The target is a bacterial protein containing a Gfo/Idh/MocA-like oxidoreductase N-terminal domain. The site of interest combines hydrophobic side chains from helices and strands with loops and a few charged residues.

Target sequence: MRKITILMIGLGRIGGKFYEQFTQMNSENIEIIGISEPNRDNPLLDDAQDRGIPNFPDFEEALDQFGSEIDIIMDTSNRAELKQAIRQALQERKNQHTVLVPMVVDYLMWYLLPGSEAIPQSHHENIGY

The starting design is a 63-residue minibinder that meets this site with two helices: SKSLREQAEEVVKAATKKERENIKKESGKKGGKKIEKQVKRLYKYSLILLEFLIENKEKEEKQ

Predicted starting complex, target first:
Amino acid sequence: MRKITILMIGLGRIGGKFYEQFTQMNSENIEIIGISEPNRDNPLLDDAQDRGIPNFPDFEEALDQFGSEIDIIMDTSNRAELKQAIRQALQERKNQHTVLVPMVVDYLMWYLLPGSEAIPQSHHENIGY
Amino acid sequence: SKSLREQAEEVVKAATKKERENIKKESGKKGGKKIEKQVKRLYKYSLILLEFLIENKEKEEKQ
Repeated sequence: MRKITILMIGLGRIGGKFYEQFTQMNSENIEIIGISEPNRDNPLLDDAQDRGIPNFPDFEEALDQFGSEIDIIMDTSNRAELKQAIRQALQERKNQHTVLVPMVVDYLMWYLLPGSEAIPQSHHENIGY
Repeated sequence: SKSLREQAEEVVKAATKKERENIKKESGKKGGKKIEKQVKRLYKYSLILLEFLIENKEKEEKQ
């Protein structure tokens, strides 16, 4: 069975925990096909390189490289303007396959991660709507 | 009382309904087969990811 492929946009505090969880699970069902992290000093970039996961500091470069090979884009920044930019970039490329995870689903997944902390109140105010 | 999986399905159903409306606004199209295909894919992939995390959480609780 083909694995579900994920592009992770941002490896900050929240996105980094998702990256660690998904790479440690070593699932037969999912894989991170690429990441988009502009901070070159992020220590998870070394782990990504060791695993053969390419980093695209500009997420649009990942869309150009992979296109519909990306099943899911995860962006845990809770910034509506970034999610809109991602949707626009998919539309500009006529990509009708790749789906962006909505904020409310991001929050539910965060709750399920081991050791997750309460999400800051500003994130609650922007919960996917 | 609802199980965690049942709650997750309800959240994903609500999220995909909202996302359908977002896609319609941005595309300027009335409902269409392509939009419904995207929404069904969002629903499917979201549940698969959530099931995976739920299974992992249950394993850790058992030690």

All structures and binding outcomes here are computed predictions, and none has been measured. Each round alters the current lead, meaning the best design so far.

## Round 1: position 46

The substitution is S to N at position 46, in the binder's second helix, where serine only grazes target V105. Under this change, predicted affinity goes up sharply.

N46 hydrogen-bonds to the backbone of target L100 and rests against target V101 and V105. The longer amide side chain probably reaches a backbone group that serine cannot. This variant becomes the current lead.

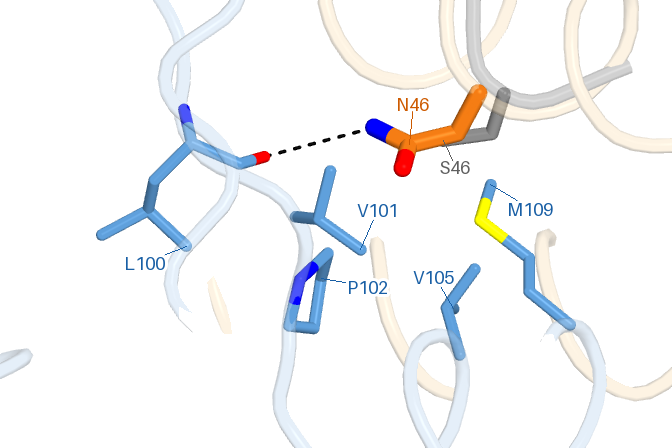
S to N at position 46, with the old side chain in gray, the new one in orange and target L100, V101 and V105 among the residues in blue. Only one of the repeated predictions is pictured each time, with dashes for its possible hydrogen bonds; some don't hold up in repeat predictions, and the text doesn't count them.

## Round 2: positions 15 and 50

This round pairs A to R at position 15, in the first helix, with L to I at position 50, in the second. A15 touches target P102, and L50 touches target V105, L108 and M109. It would seem that the pair leaves predicted affinity much lower.

R15 reaches more of the target but brings its positive charge near target R87. I50 loses target V105, and binder N46 loses its backbone hydrogen bond. Repulsion and crowding may both contribute, and the current lead stays.

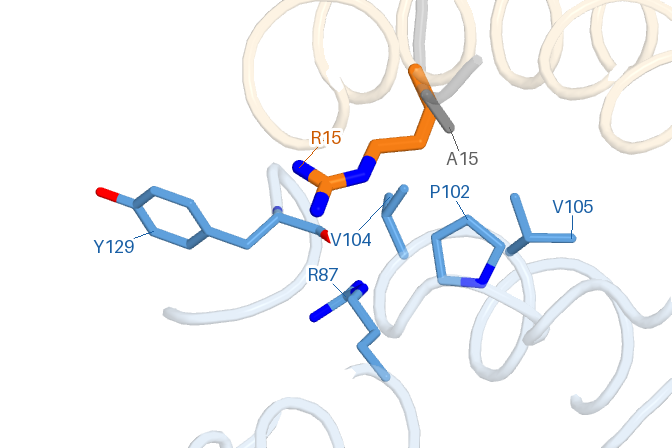
A to R at position 15, near target R87, P102, V104, V105 and Y129.

## Round 3: position 34

Next is K to P at position 34, where the second helix lies against target Q96. With proline, the binder is expected to bind about as tightly.

P34 hardly reaches target Q96, suggesting that the lysine contact adds little. The substitution is not kept.

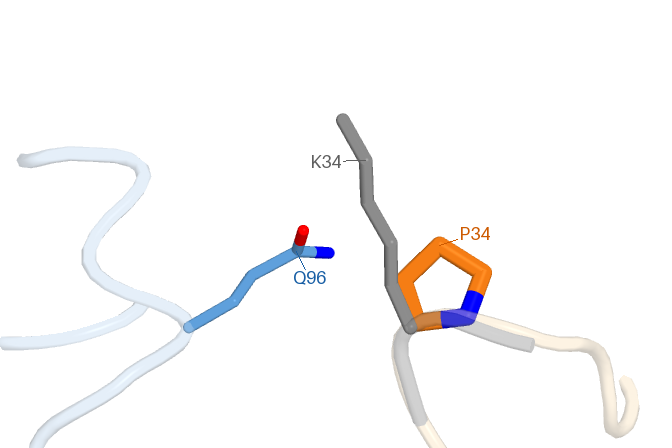
K to P at position 34, beside target Q96.

## Round 4: position 46

N to T at position 46 replaces the residue that bonds to the target's L100 backbone and touches its V101 and V105. In this binder, threonine is predicted to reduce binding greatly.

T46 keeps only the contact with target V105. Like serine, threonine holds its hydroxyl close to the helix, apparently too close to span the gap. N46 stays.

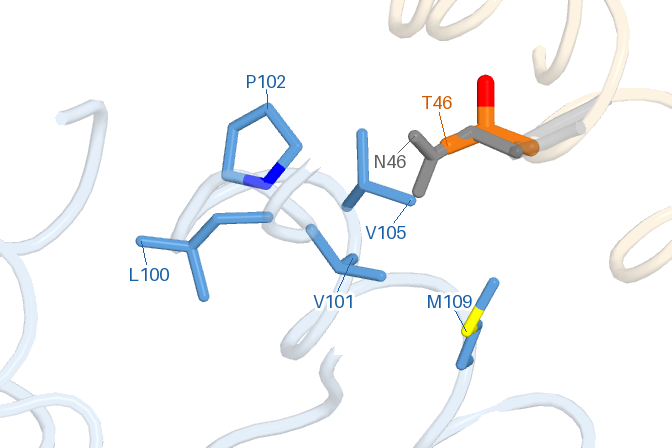
N to T at position 46, near target L100, V101 and V105.

## Round 5: position 11

V to L at position 11 lengthens a first-helix side chain that touches target V104 and L108. For modelled binding, the substitution is essentially neutral.

L11 keeps those neighbors and adds target V105, so an extra contact need not bring a gain. The current lead retains valine.

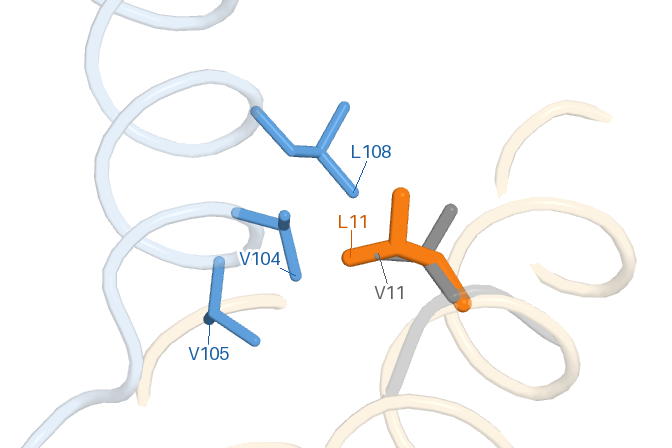
V to L at position 11, with target V104, V105 and L108.

## Round 6: positions 49 and 50

The substitutions are L to Q at position 49 and L to R at position 50. L49 sits among target I6, I30, I72 and M109, while L50 meets target V105, L108 and M109. Under this pair, computed affinity drops steeply.

No reliable bound arrangement emerges, so new contacts cannot be assigned. Burying polar and charged groups here probably strips them of water without offering replacement partners. Both leucines stay.

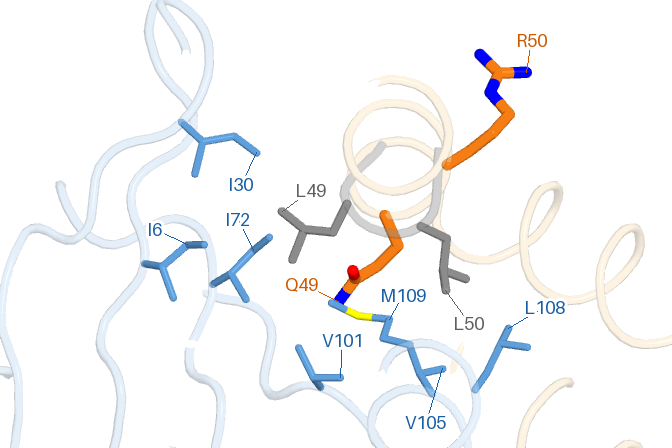
L to Q at position 49 and L to R at position 50, with target I6, I30, I72, V105, L108 and M109.

## Round 7: positions 19 and 45

E to Q at position 19 comes with Y to W at position 45. On the first helix, E19 forms a salt bridge with target R87 and touches target L100. On the second, Y45 touches target I4, D71 and V99. The pair would seem to leave predicted affinity far lower.

Q19 gives up the salt bridge and bonds to the target's L100 backbone, while binder N46 loses its bond there. W45 keeps tyrosine's neighbors and adds target I72. The disturbed polar contacts are a plausible cause, though neither substitution is tested alone. Both are dropped.

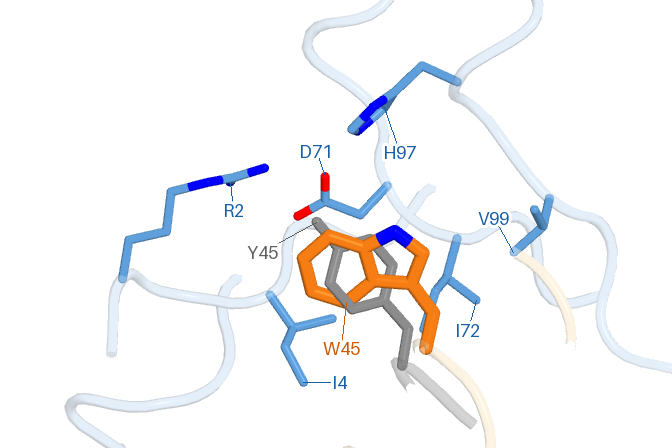
Y to W at position 45, near target I4, D71, I72 and V99.

## Round 8: positions 11 and 22

The first helix receives V to W at position 11 and N to D at position 22. V11 touches target V104 and L108, and N22 touches target R87. With these substitutions, the binder is expected to bind less tightly.

W11 trades target V104 for target I127, perhaps because its ring is too large for valine's space. D22 scarcely meets target R87 despite their opposite charges, and binder Q38 loses its contacts with target Q96 and T98. The current lead stands.

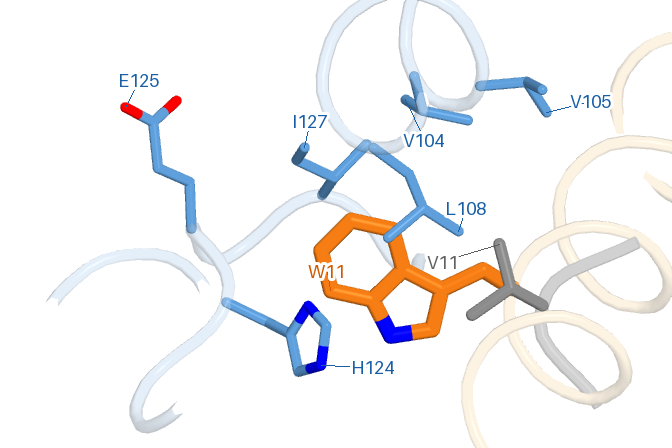
V to W at position 11, near target V104, L108 and I127.

## Round 9: positions 15 and 34

A to L at position 15 accompanies K to L at position 34. The original residues touch target P102 and Q96, respectively. In this binder, the pair strongly reduces predicted binding.

The variant cannot be placed on the target with confidence. Since position 34 tolerates proline, crowding at position 15 is the likelier explanation. Neither substitution is kept.

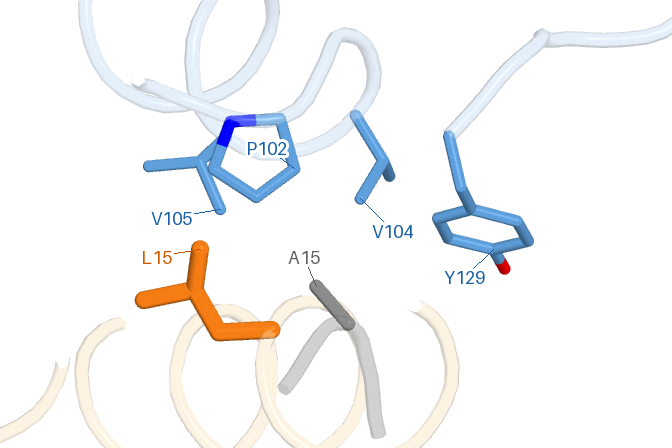
A to L at position 15, laid onto the earlier design's pose, with target P102, V104, V105 and Y129.

## Round 10: position 52

F to Y at position 52 adds a hydroxyl to a second-helix ring that touches target M25 and I30. For binding to the target, this is predicted to be roughly neutral.

Y52 preserves that packing and hydrogen-bonds to target S27. The new bond may merely replace bonds to water. The current lead is unchanged.

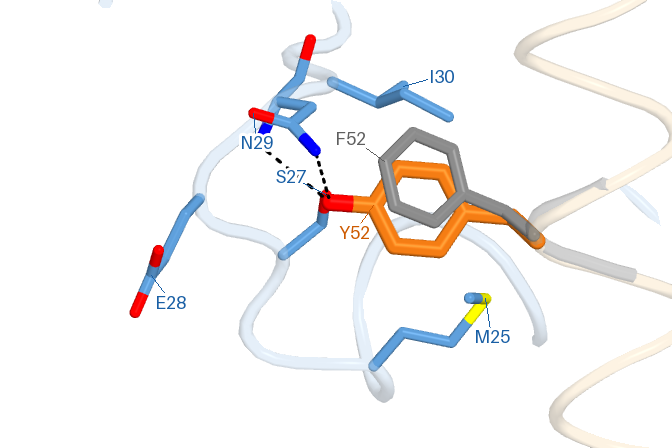
F to Y at position 52, near target M25, S27 and I30.

## Round 11: positions 41 and 50

This round combines R to K at position 41 with L to M at position 50, both in the second helix. R41 bonds to the backbone of target Q96 and H97 and to that histidine's side chain. L50 touches target V105, L108 and M109. Under the pair, predicted affinity holds about steady.

K41 loses the backbone bonds but keeps the side-chain bond, and M50 exchanges target V105 for target L112. Preserving charge and hydrophobicity may be enough here. Neither is carried forward.

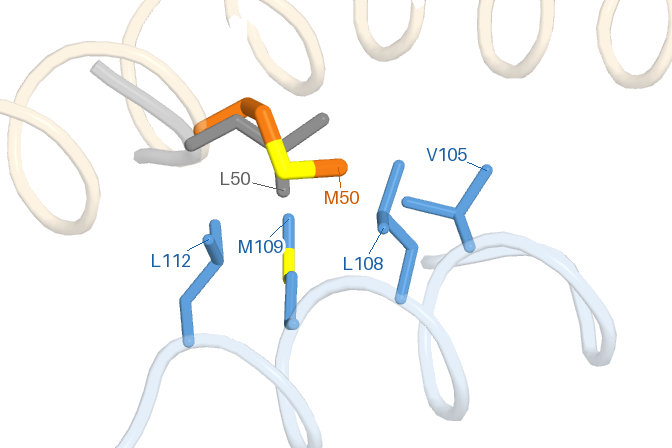
L to M at position 50, with target V105, L108, M109 and L112.

## Round 12: position 45

Y to D at position 45 removes the ring lying against target I4, D71 and V99. It would seem that aspartate leaves computed affinity lower.

D45 forms a salt bridge with target R2 but sits near the negative target D71. Binder R41 pairs with that target aspartate, approaches the positive target R2 and loses its bond to target Q96. The costs plausibly outweigh the new attractions, and the variant is set aside.

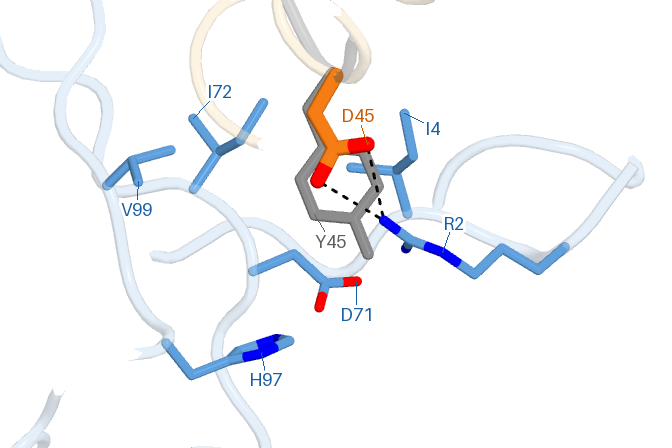
Y to D at position 45, near target R2, I4, D71 and I72.

## Round 13: position 54

I to F at position 54 enlarges a second-helix residue touching target L112. With phenylalanine, the binder is expected to bind about as tightly as before.

F54 still meets target L112, while binder L4 loses it. Binder A8 and V12 gain contact with target L108 and V105, respectively. These shifts may cancel, and isoleucine stays.

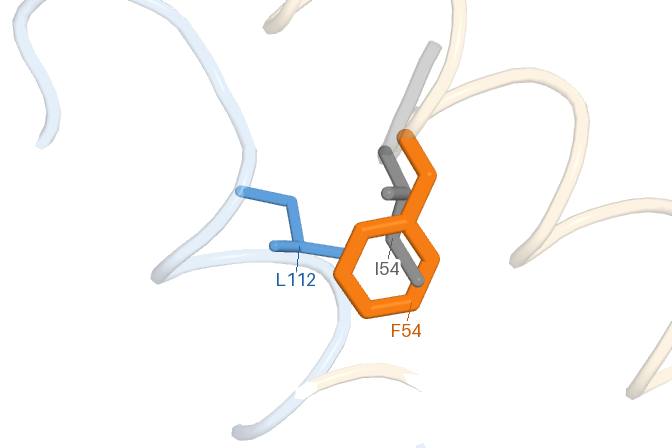
I to F at position 54, beside target L112.

## Round 14: positions 12 and 15

The first helix receives V to M at position 12 and A to L at position 15. V12 only brushes target V105, and A15 rests on target P102. In this binder, the pair is predicted to weaken binding severely.

No dependable model of the complex results. Every variant with a larger residue at position 15 has fared much worse, which suggests limited room, although each carries another substitution. The current lead remains.

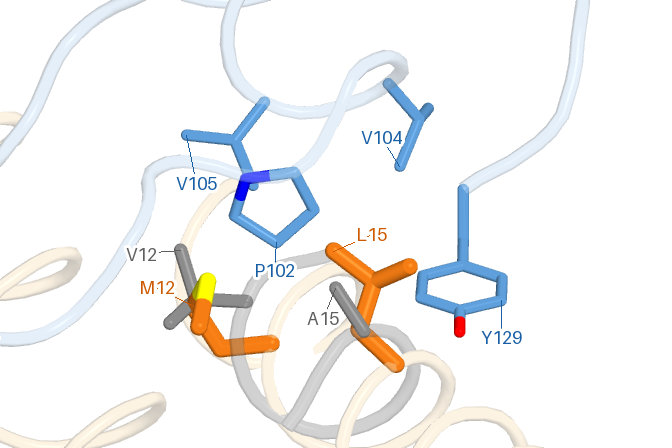
V to M at position 12 and A to L at position 15, with target P102, V104, V105 and Y129.

## Round 15: positions 45 and 52

Y to K at position 45 comes with F to I at position 52. Y45 touches target I4, D71 and V99, and F52 touches target M25 and I30. For predicted binding, the pair is beneficial.

K45 forms a salt bridge with target D71, bonds to the backbone and side chain of target H97, and lies along target I72 and V99. I52 touches target N29 and I30. Charge complementarity would fit the opposite result with aspartate, but the credit cannot be divided between the substitutions. Both join N46 in the current lead.

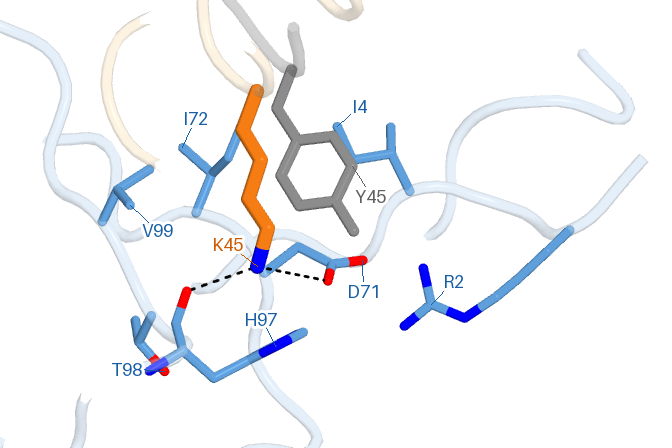
Y to K at position 45, near target D71, I72, H97 and V99.

## Round 16: position 18

K to G at position 18 removes a first-helix side chain that has no consistent target contact in the current lead. Under this substitution, modelled affinity stays about level.

G18 also makes no lasting contact, so the interface probably has little to lose. Lysine is retained.

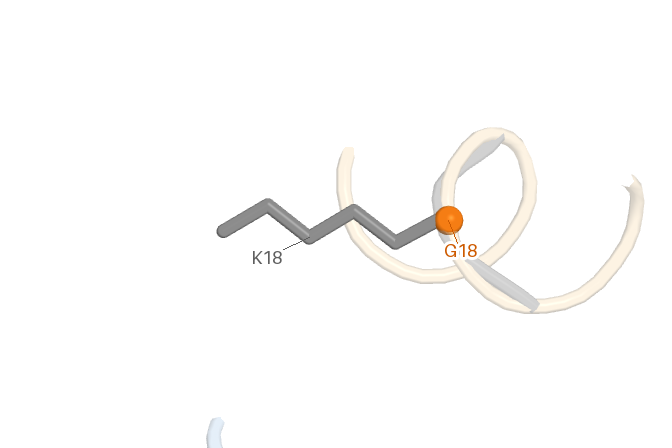
K to G at position 18, with no target residue close enough to draw.

## Round 17: positions 8 and 49

A to M at position 8, in the first helix, accompanies L to M at position 49. A8 just reaches target L108, while L49 nestles among target I6, F22, I30, I72 and M109. The pair would seem to leave predicted affinity much lower.

M8 meets target L108 and L112, and binder L4 loses the latter. M49 exchanges target F22 for target I4. These contacts do not explain so large a decline. Neither substitution is kept.

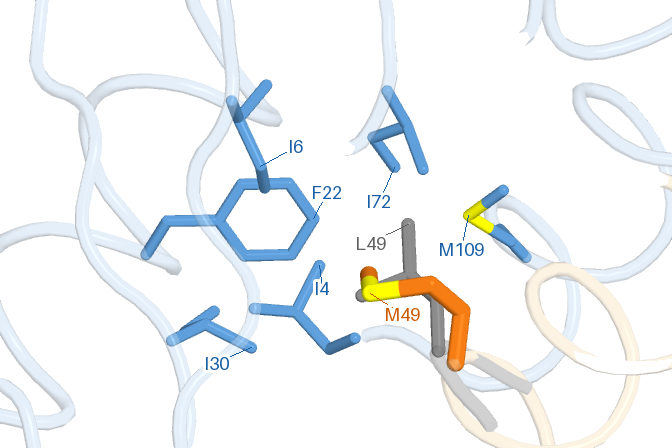
L to M at position 49, among target I4, I6, F22, I30, I72 and M109.

## The resulting design

The best design carries S to N at position 46, Y to K at position 45 and F to I at position 52. Its interface is modelled with confidence, and it is predicted to bind far better than the starting design.

Final sequence: SKSLREQAEEVVKAATKKERENIKKESGKKGGKKIEKQVKRLYKKNLILLEILIENKEKEEKQ

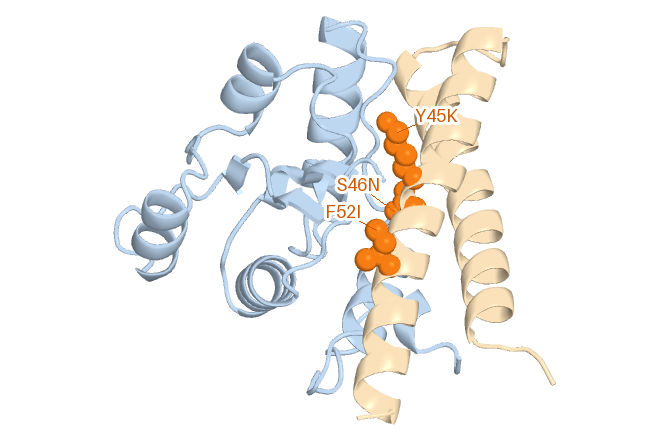
The whole final complex, with the target in pale blue, the binder in pale orange and side chains that differ from the start as orange spheres.

## What this target wants

The predictions favor a hydrophobic face on the binder's second helix, with L49 among target I6, F22, I30, I72 and M109, and L50, L53 and I54 along the target helix spanning V105 to L112. Beside this face, the clearest preference is asparagine at binder position 46, which reaches the target's L100 backbone where serine and threonine do not. Lysine at position 45, tested together with isoleucine at 52, complements target D71 and H97.

On the first helix, the predictions favor a small A15 against target P102, a medium-sized hydrophobic residue at position 11, and an acidic E19 facing target R87. They disfavor aspartate at position 45. On the less direct evidence of paired substitutions, they also disfavor bulk at position 15, polar residues at 49 and 50, methionines at both 8 and 49, and changes that cost binder N46 its backbone hydrogen bond.